User: The target is a putative RelE-like toxin protein from Acetobacter. Which part of it does the binder face?

Reply: The modelled site combines a helical face from Asn25 to His36, a strand from Ser5 to Met8, the loop residues Met1 and Leu3, and Lys13 on another helix. All structures here, and all verdicts on whether binding rises, falls or holds, are computed rather than measured.

User: The target sequence is: MSLYSVDMLDAAKKELAALPKTENNQIIKRLIKLQHNPHIPALALSGNLAGCYEIKLRTAGIRAVYSVDDGKMTLLVIAIGKRERKQVYKTASDRFNE

The starting binder, a nanobody numbered sequentially along its chain, is: QVQLQESGGGLVQPGGSLRLSCAASGRLFGVVAASWFRQAPGKEREFVAVAILIADDTFYADSVQGRFTVSRDDAKNTVYLQMNSLKPEDTAVYYCAILELDGSRIRYRYWGQGTQVTVSA

The two are predicted to dock like this:
């Protein structure tokens, strides 16, 4: 079973650091588990974020958007934020499609 | 600088048990998990188990689920792998590794030297 490395855009790193500790730890826990299998169809996004996936912390209303590069064996965190008004998805789309 | 020392390996008959220890020395920043990997002769290194330290959770490879248990003693900076119901297929060098969040990356930065486990009929 191949193991993916995890990397983050600098902006996503700052967004992670800004989360309360509990949510920060939950995102990192999800990323650790995703290192073993980052392609989860139920998490796949569409449209301008086709090829990306999301992590949902439903109680906190927090989303993280990531992409997967199988050639580099890398999971890249693109954006982290509240799902309110679809802000995190617009941010992720802008970063992913640059 | 961090050093990891595995111990507890040895020769055991099928169905037997062993407990591996991984003691860390040095100051660890950004540590999020400690894991066990193994490598059998002629094979690639494979994941065995992880203790997710920041969330008090664990995750196991399918081949060891239900037989192996990872645990920790924070006072001793030590992670353990309890291996029960051992099979010849579990024969390998076992390595502990520390998963670190460093800047923008989560990667296994520190590795032990390994301890041999041999399960023979």
């Amino acid at each position: 079973m191949s193991l993916y490395s995890v990397d983050m855009l600098d902006a996503a790193k700052k967004e992670l650091a800004a989360l309360p500790k509990t949510e920060n730890n939950q995102i990192i826990k999800r990323l650790i588990k995703l290192q073993h299998n980052p392609h989860i169809p139920a998490l796949a996004l569409s449209g301008n974020l086709a090829g990306c996936y999301e992590i949902k912390l439903r109680t906190a209303g927090i989303r993280a958007v990531y992409s997967v590069d199988d050639g580099k064996m890398t999971l890249l965190v693109i954006a982290i934020g509240k799902r309110e008004r679809k802000q995190v998805y617009k941010t992720a789309s802008d970063r992913f499609n640059e | 600088q961090v050093q990891l020392q595995e111990s507890g390996g040895g020769l055991v008959q099928p169905g037997g048990s062993l407990r591996l220890s991984c003691a860390a020395s040095g100051r660890l920043f950004g540590v999020v998990a400690a894991s066990w990997f193994r490598q059998a002769p002629g094979k690639e290194r494979e994941f065995v188990a992880v203790a997710i330290l920041i969330a008090d959770d664990t995750f196991y490879a399918d081949s060891v689920q239900g037989r192996f248990t990872v645990s920790r003693d924070d006072a001793k900076n030590t992670v353990y792998l309890q291996m029960n119901s051992l099979k010849p297929e579990d024969t390998a060098v076992y390595y502990c590794a520390i998963l670190e969040l460093d800047g923008s990356r989560i990667r296994y930065r520190y590795w032990g030297q390994g301890t041999q486990v041999t399960v023979s009929a």

Every replacement is in the binder, and each step is compared with the current lead. Judge p.Ile54Val + p.Asp102Leu first. In CDR2, Ile54 lies against target Asn25 and Ile28, while Asp102 in CDR3 has no stable partner. Does binding drop?

Reply: No, predicted binding climbs, and this becomes the current lead. Val54 keeps both contacts and a backbone hydrogen bond to Asn25. Leu102 finds no partner, and binder Ser104 loses its hydrogen bond to target Asp7. These contacts don't explain the gain.

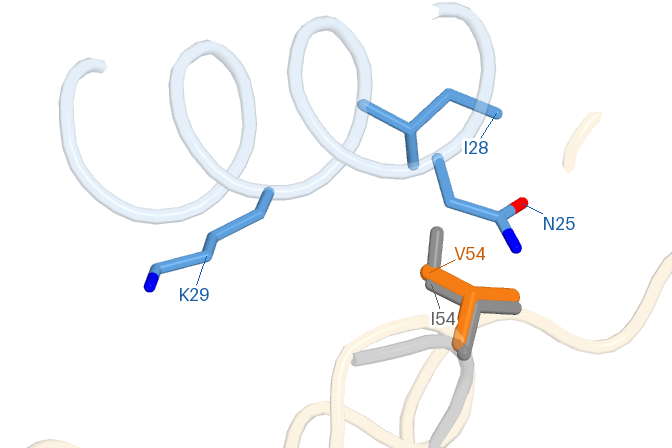
p.Ile54Val near target Asn25, Ile28 and Lys29, with the old side chain gray, the new one orange and target residues blue. Each close-up shows one of several predicted models, with close polar atoms joined by dashes; some don't hold up in repeat predictions, and the text doesn't count them.

User: Tyr108 in CDR3 grazes target Leu3. Does p.Tyr108Leu weaken binding?

Reply: Yes, severely, in the prediction. The variant has no reliable docked position. So light a contact hardly explains this, though the aromatic ring may support the loop's shape.

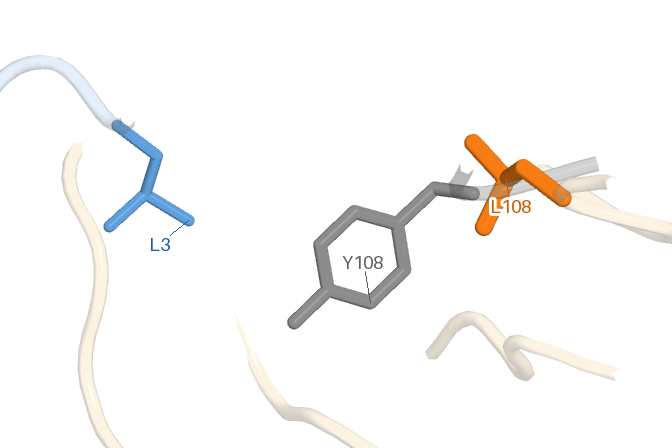
p.Tyr108Leu laid onto the earlier design's pose, beside target Leu3.

User: Val32 in CDR1 rests on target Ile28 and Ile32, and Ala55 in CDR2 on Lys29. Any benefit from p.Val32Thr + p.Ala55Gly?

Reply: None. It's a large predicted liability. Thr32 retains only Ile28, Gly55 loses its contact, and binder Val54 loses both Ile28 and its hydrogen bond to Asn25. A hydroxyl may suit this oily patch poorly, or glycine may loosen CDR2.

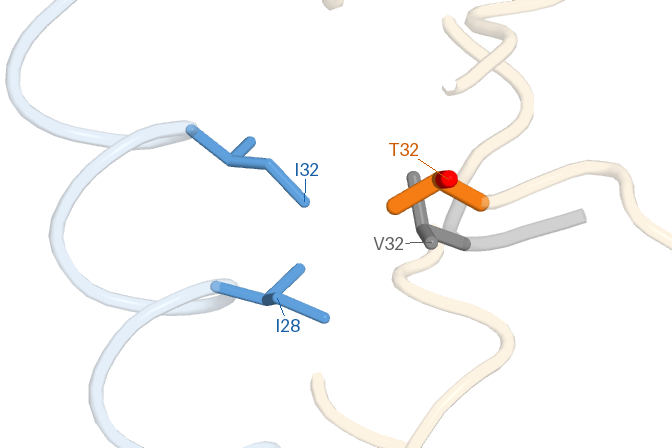
p.Val32Thr beside target Ile28 and Ile32.

User: Classify the effect of p.Val32Phe + p.Gly103Asn. Val32 sits on those same isoleucines, and Gly103 in CDR3 brushes target Lys13.

Reply: Predicted binding is greatly decreased, and no convincing complex forms. Phenylalanine may be too bulky against the helix, but Asn103 could also contribute.

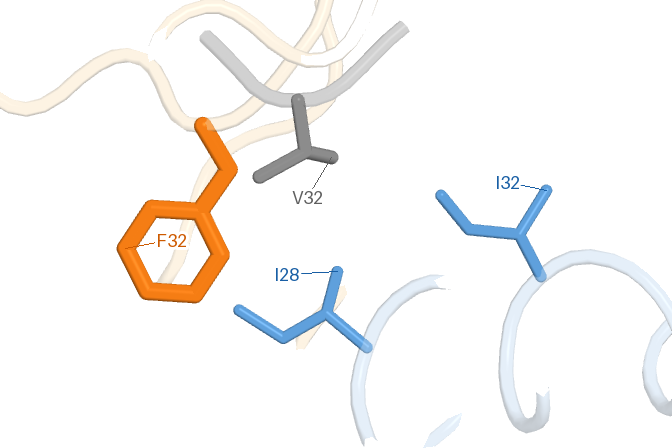
p.Val32Phe with target Ile28 and Ile32.

User: In CDR3, Leu99 touches target Ile32. Ser104 pairs backbones with target Met8, leans on it and hydrogen-bonds to Asp10. Should I expect p.Leu99Arg + p.Ser104Ile to leave binding intact?

Reply: Expect a change, much for the worse, with the binder's placement left uncertain. A charge beside hydrophobic Ile32 or a branched side chain crowding the strand could be responsible.

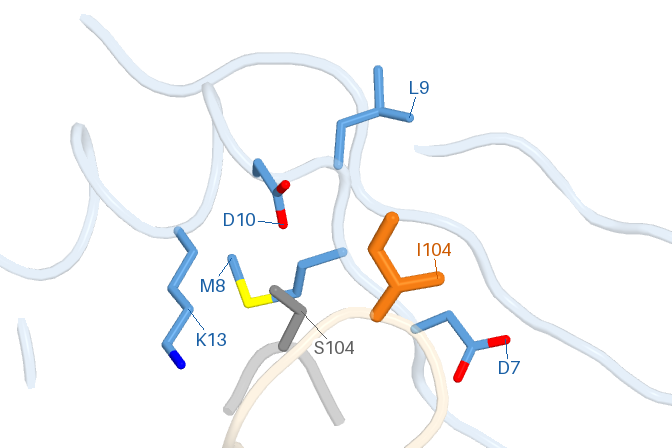
p.Ser104Ile near target Asp7, Met8, Asp10 and Lys13.

User: Judge p.Phe59Tyr + p.Ile106Leu. Phe59 in CDR2 meets target His36. Ile106 in CDR3 pairs backbones with target Val6 and nestles against Val6, Met8 and Leu31. Does binding drop?

Reply: No, it holds steady in the model, so the lead stays. Tyr59 keeps His36, and Leu106 keeps Val6 but loses Met8 and Leu31. New contacts, binder Val50 with target Ile32 and binder Ser104 with target Asp7, may compensate.

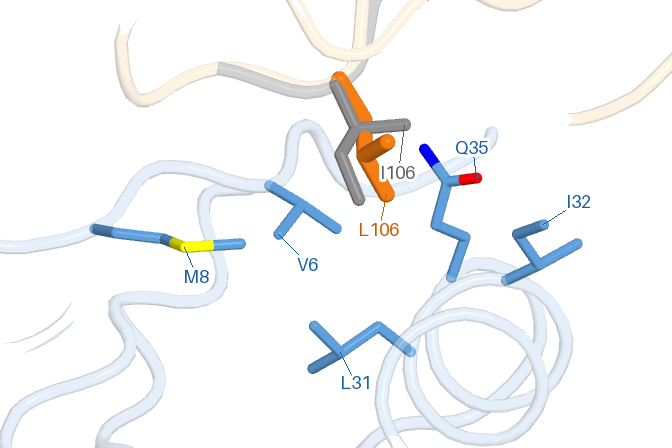
p.Ile106Leu among target Val6, Met8, Leu31, Ile32 and Gln35.

User: Does p.Leu99Val, shortening the side chain against target Ile32, weaken binding?

Reply: No, it is predicted to strengthen it, and this is now the current lead. Val99 only skims Ile32 and Gln35, but binder Ala33 reaches Ile32. Binder Glu44 and Ser104 gain hydrogen bonds to target Met1's backbone and Asp7 respectively, while binder Phe59 leaves His36. The smaller residue may let the surfaces settle together.

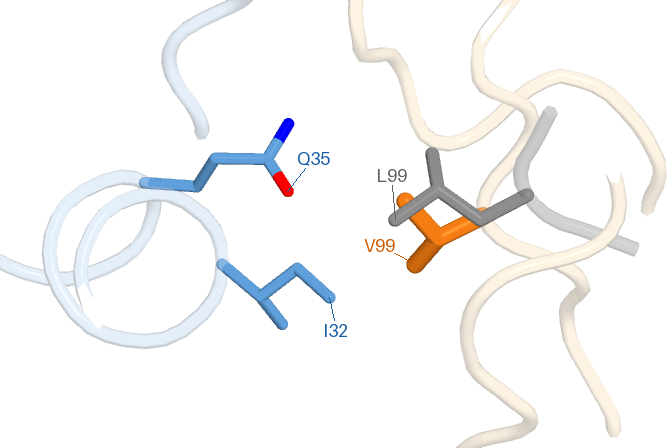
p.Leu99Val beside target Ile32 and Gln35.

User: Gly103 still brushes target Lys13. Any benefit from p.Gly103Asp?

Reply: No predicted benefit, no harm, and it isn't kept. Despite their opposite charges, Asp103 and Lys13 hardly meet. Binder Ser104 touches Lys13 instead, giving up its hydrogen bonds to target Asp7 and Met8.

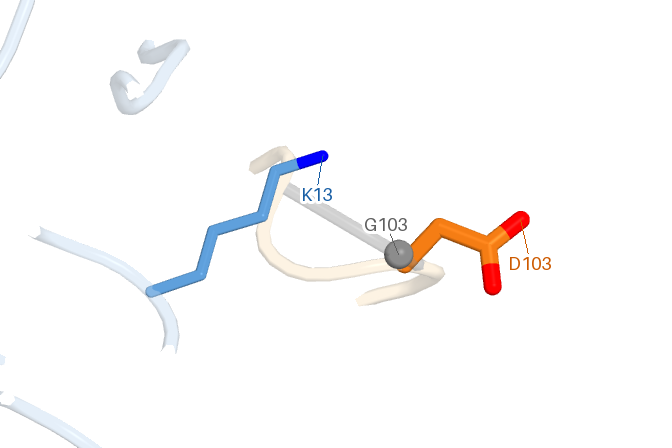
p.Gly103Asp near target Lys13.

User: Classify p.Leu53Trp + p.Gly103Asp. Leu53 in CDR2 has no lasting target contact, and Gly103 is just within reach of target Lys13.

Reply: Essentially unchanged, by prediction, so the lead stands. Binder Ser104 makes the same trade, and binder Ile106 picks up target Ile28. Trp53 engages nothing, probably explaining why its bulk is tolerated.

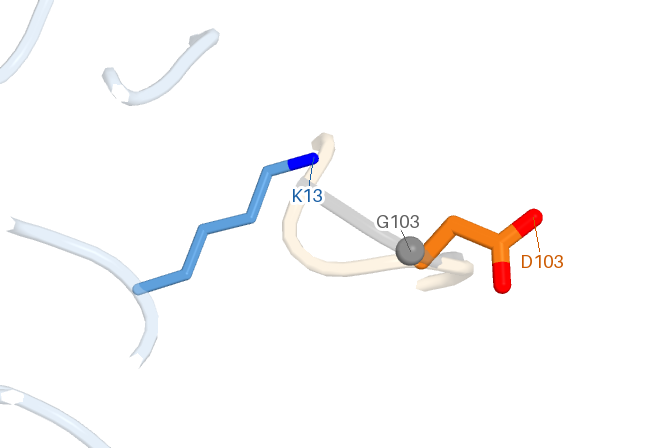
p.Gly103Asp in the double variant, with target Lys13.

User: Ser104 hydrogen-bonds to target Asp7 and Met8. Ile106 contacts target Val6, Met8, Leu31 and Gln35. Should I expect p.Ser104Arg + p.Ile106Phe to leave binding intact?

Reply: Expect a steep decline. Arg104 forms salt bridges with Asp7 and Asp10, and Phe106 reaches target Ile32, but the Glu44 bond to target Met1 and binder Tyr108's contact with Gln35 disappear. Two bulky residues may shift the binder, outweighing attractive local contacts.

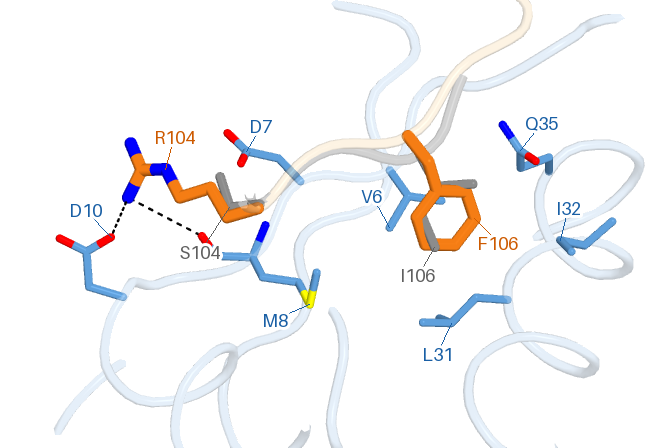
p.Ser104Arg + p.Ile106Phe near target Val6, Asp7, Asp10, Leu31 and Ile32.

User: Judge p.Gly103Asp + p.Ser104Gly, with Gly103 skimming target Lys13 and Ser104 bonded to target Asp7 and Met8. Does binding drop?

Reply: No, computed binding climbs, making this the current lead. Asp103 now has a salt bridge and a backbone hydrogen bond to Lys13. Gly104 touches the strand only lightly, and binder Leu101 reaches target Ile28. Since Asp103 alone is neutral, glycine seems to be needed, perhaps letting the loop bend toward Lys13.

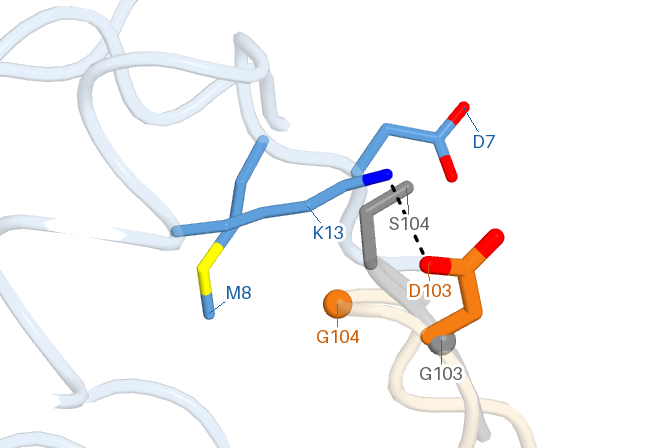
p.Gly103Asp + p.Ser104Gly with target Asp7, Met8 and Lys13.

User: Asp103 has those two links to target Lys13. Does p.Asp103His weaken binding?

Reply: No, predicted binding looks unaffected, and Asp103 stays. His103 loses the salt bridge but keeps the backbone bond, suggesting the charge matters little.

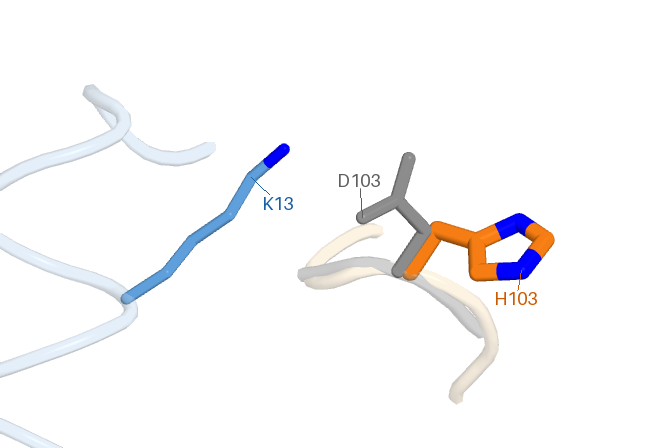
p.Asp103His beside target Lys13.

User: Any benefit from p.Asp103Arg, reversing the charge paired with target Lys13?

Reply: Neither benefit nor harm is predicted, so it isn't adopted. The backbone bond survives, and the flexible arginine can presumably keep its charge away from the lysine.

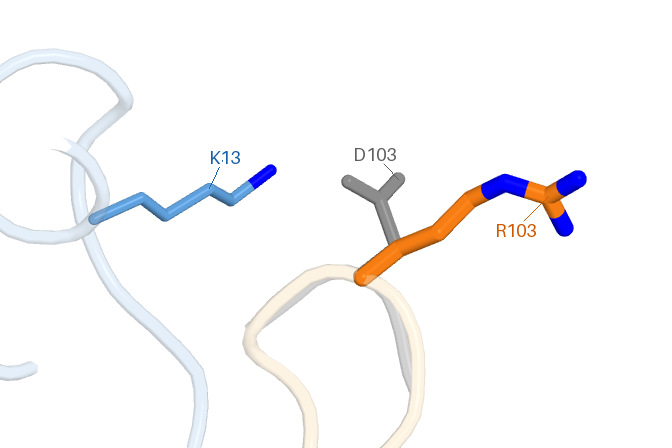
p.Asp103Arg beside target Lys13.

User: Arg107 in CDR3 lightly touches target Ser5 and Gln35. Classify p.Arg107Glu.

Reply: Unchanged in the model, as is the lead. Glu107 skims the same uncharged residues, which probably have little preference for either charge.

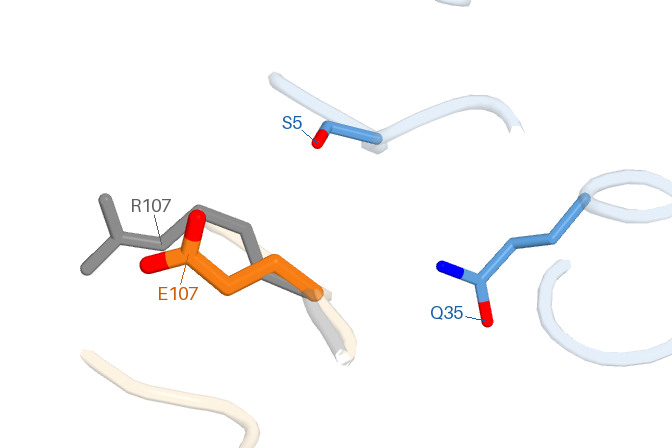
p.Arg107Glu near target Ser5 and Gln35.

User: Ala33 in CDR1 rests on target Ile32, and Val99 grazes Ile32 and Gln35. Should I expect p.Ala33Gly + p.Val99Asn to leave binding intact?

Reply: Expect it to stay intact, with no new lead. Gly33 loses Ile32 and binder Tyr108 loses Gln35, but Asn99 hydrogen-bonds to Gln35 and binder Phe59 regains target His36. Gains and losses plausibly cancel.

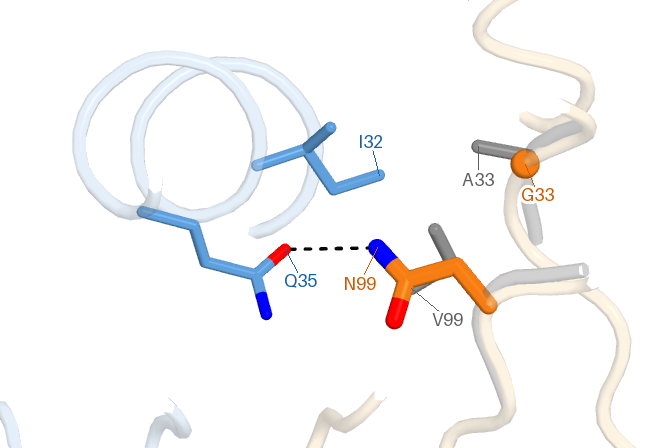
p.Ala33Gly + p.Val99Asn with target Ile32 and Gln35.

User: Judge p.Phe59Gly + p.Asp103Ser. Phe59 currently lies on target Lys33, and Asp103 bonds to target Lys13. Does binding drop?

Reply: No, predicted binding holds steady, and neither replacement is kept. Gly59 makes no contact, and binder Val54 no longer packs against target Asn25. Ser103 keeps only the backbone bond to Lys13, so the ring and the salt bridge both appear dispensable.

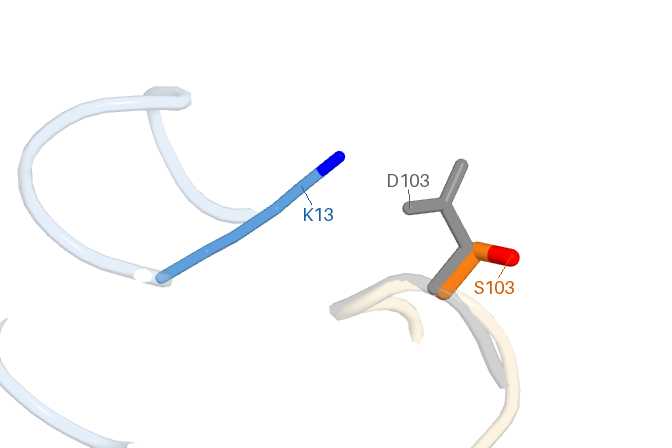
p.Asp103Ser beside target Lys13.

User: Which design is best overall?

Reply: The one carrying p.Ile54Val + p.Leu99Val + p.Asp102Leu + p.Gly103Asp + p.Ser104Gly. Its predicted binding is far better than the starting design's, and its interface is modelled with confidence.

Its sequence is: QVQLQESGGGLVQPGGSLRLSCAASGRLFGVVAASWFRQAPGKEREFVAVAILVADDTFYADSVQGRFTVSRDDAKNTVYLQMNSLKPEDTAVYYCAIVELLDGRIRYRYWGQGTQVTVSA

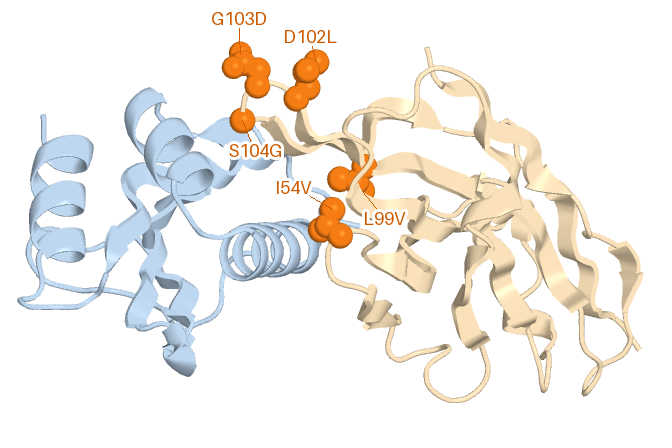
The final complex, with the target pale blue, the binder pale orange and side chains that differ from the start as orange spheres.

User: What does this target want from a binder?

Reply: The predictions favor compact hydrophobic side chains against the target helix around Ile28 and Ile32, supplied by binder Val32, Ala33, Ile52, Val54 and Leu101, with valine preferred to leucine at 99. Binder Asp57 adds a salt bridge to target Lys29.

Along the target strand, they favor isoleucine or leucine at binder position 106, pairing backbones with Val6, and a flexible glycine at 104. Position 103 then bonds through its backbone to target Lys13 and accepts varied side chains. Binder Tyr108 is worth keeping: it finally contacts target Leu3, Gln35 and His36, while framework Phe37 and Trp111 also cover Leu3. Binder positions 53, 59 and 107 look permissive.

The clearest thing to avoid is leucine at 108. Threonine or phenylalanine at 32, glycine at 55, arginine at 99, asparagine at 103, large residues at 104 and phenylalanine at 106 appear only in poorly scoring pairs, so their individual blame is uncertain. Overall, the predictions favor a close fit over added bulk or extra salt bridges.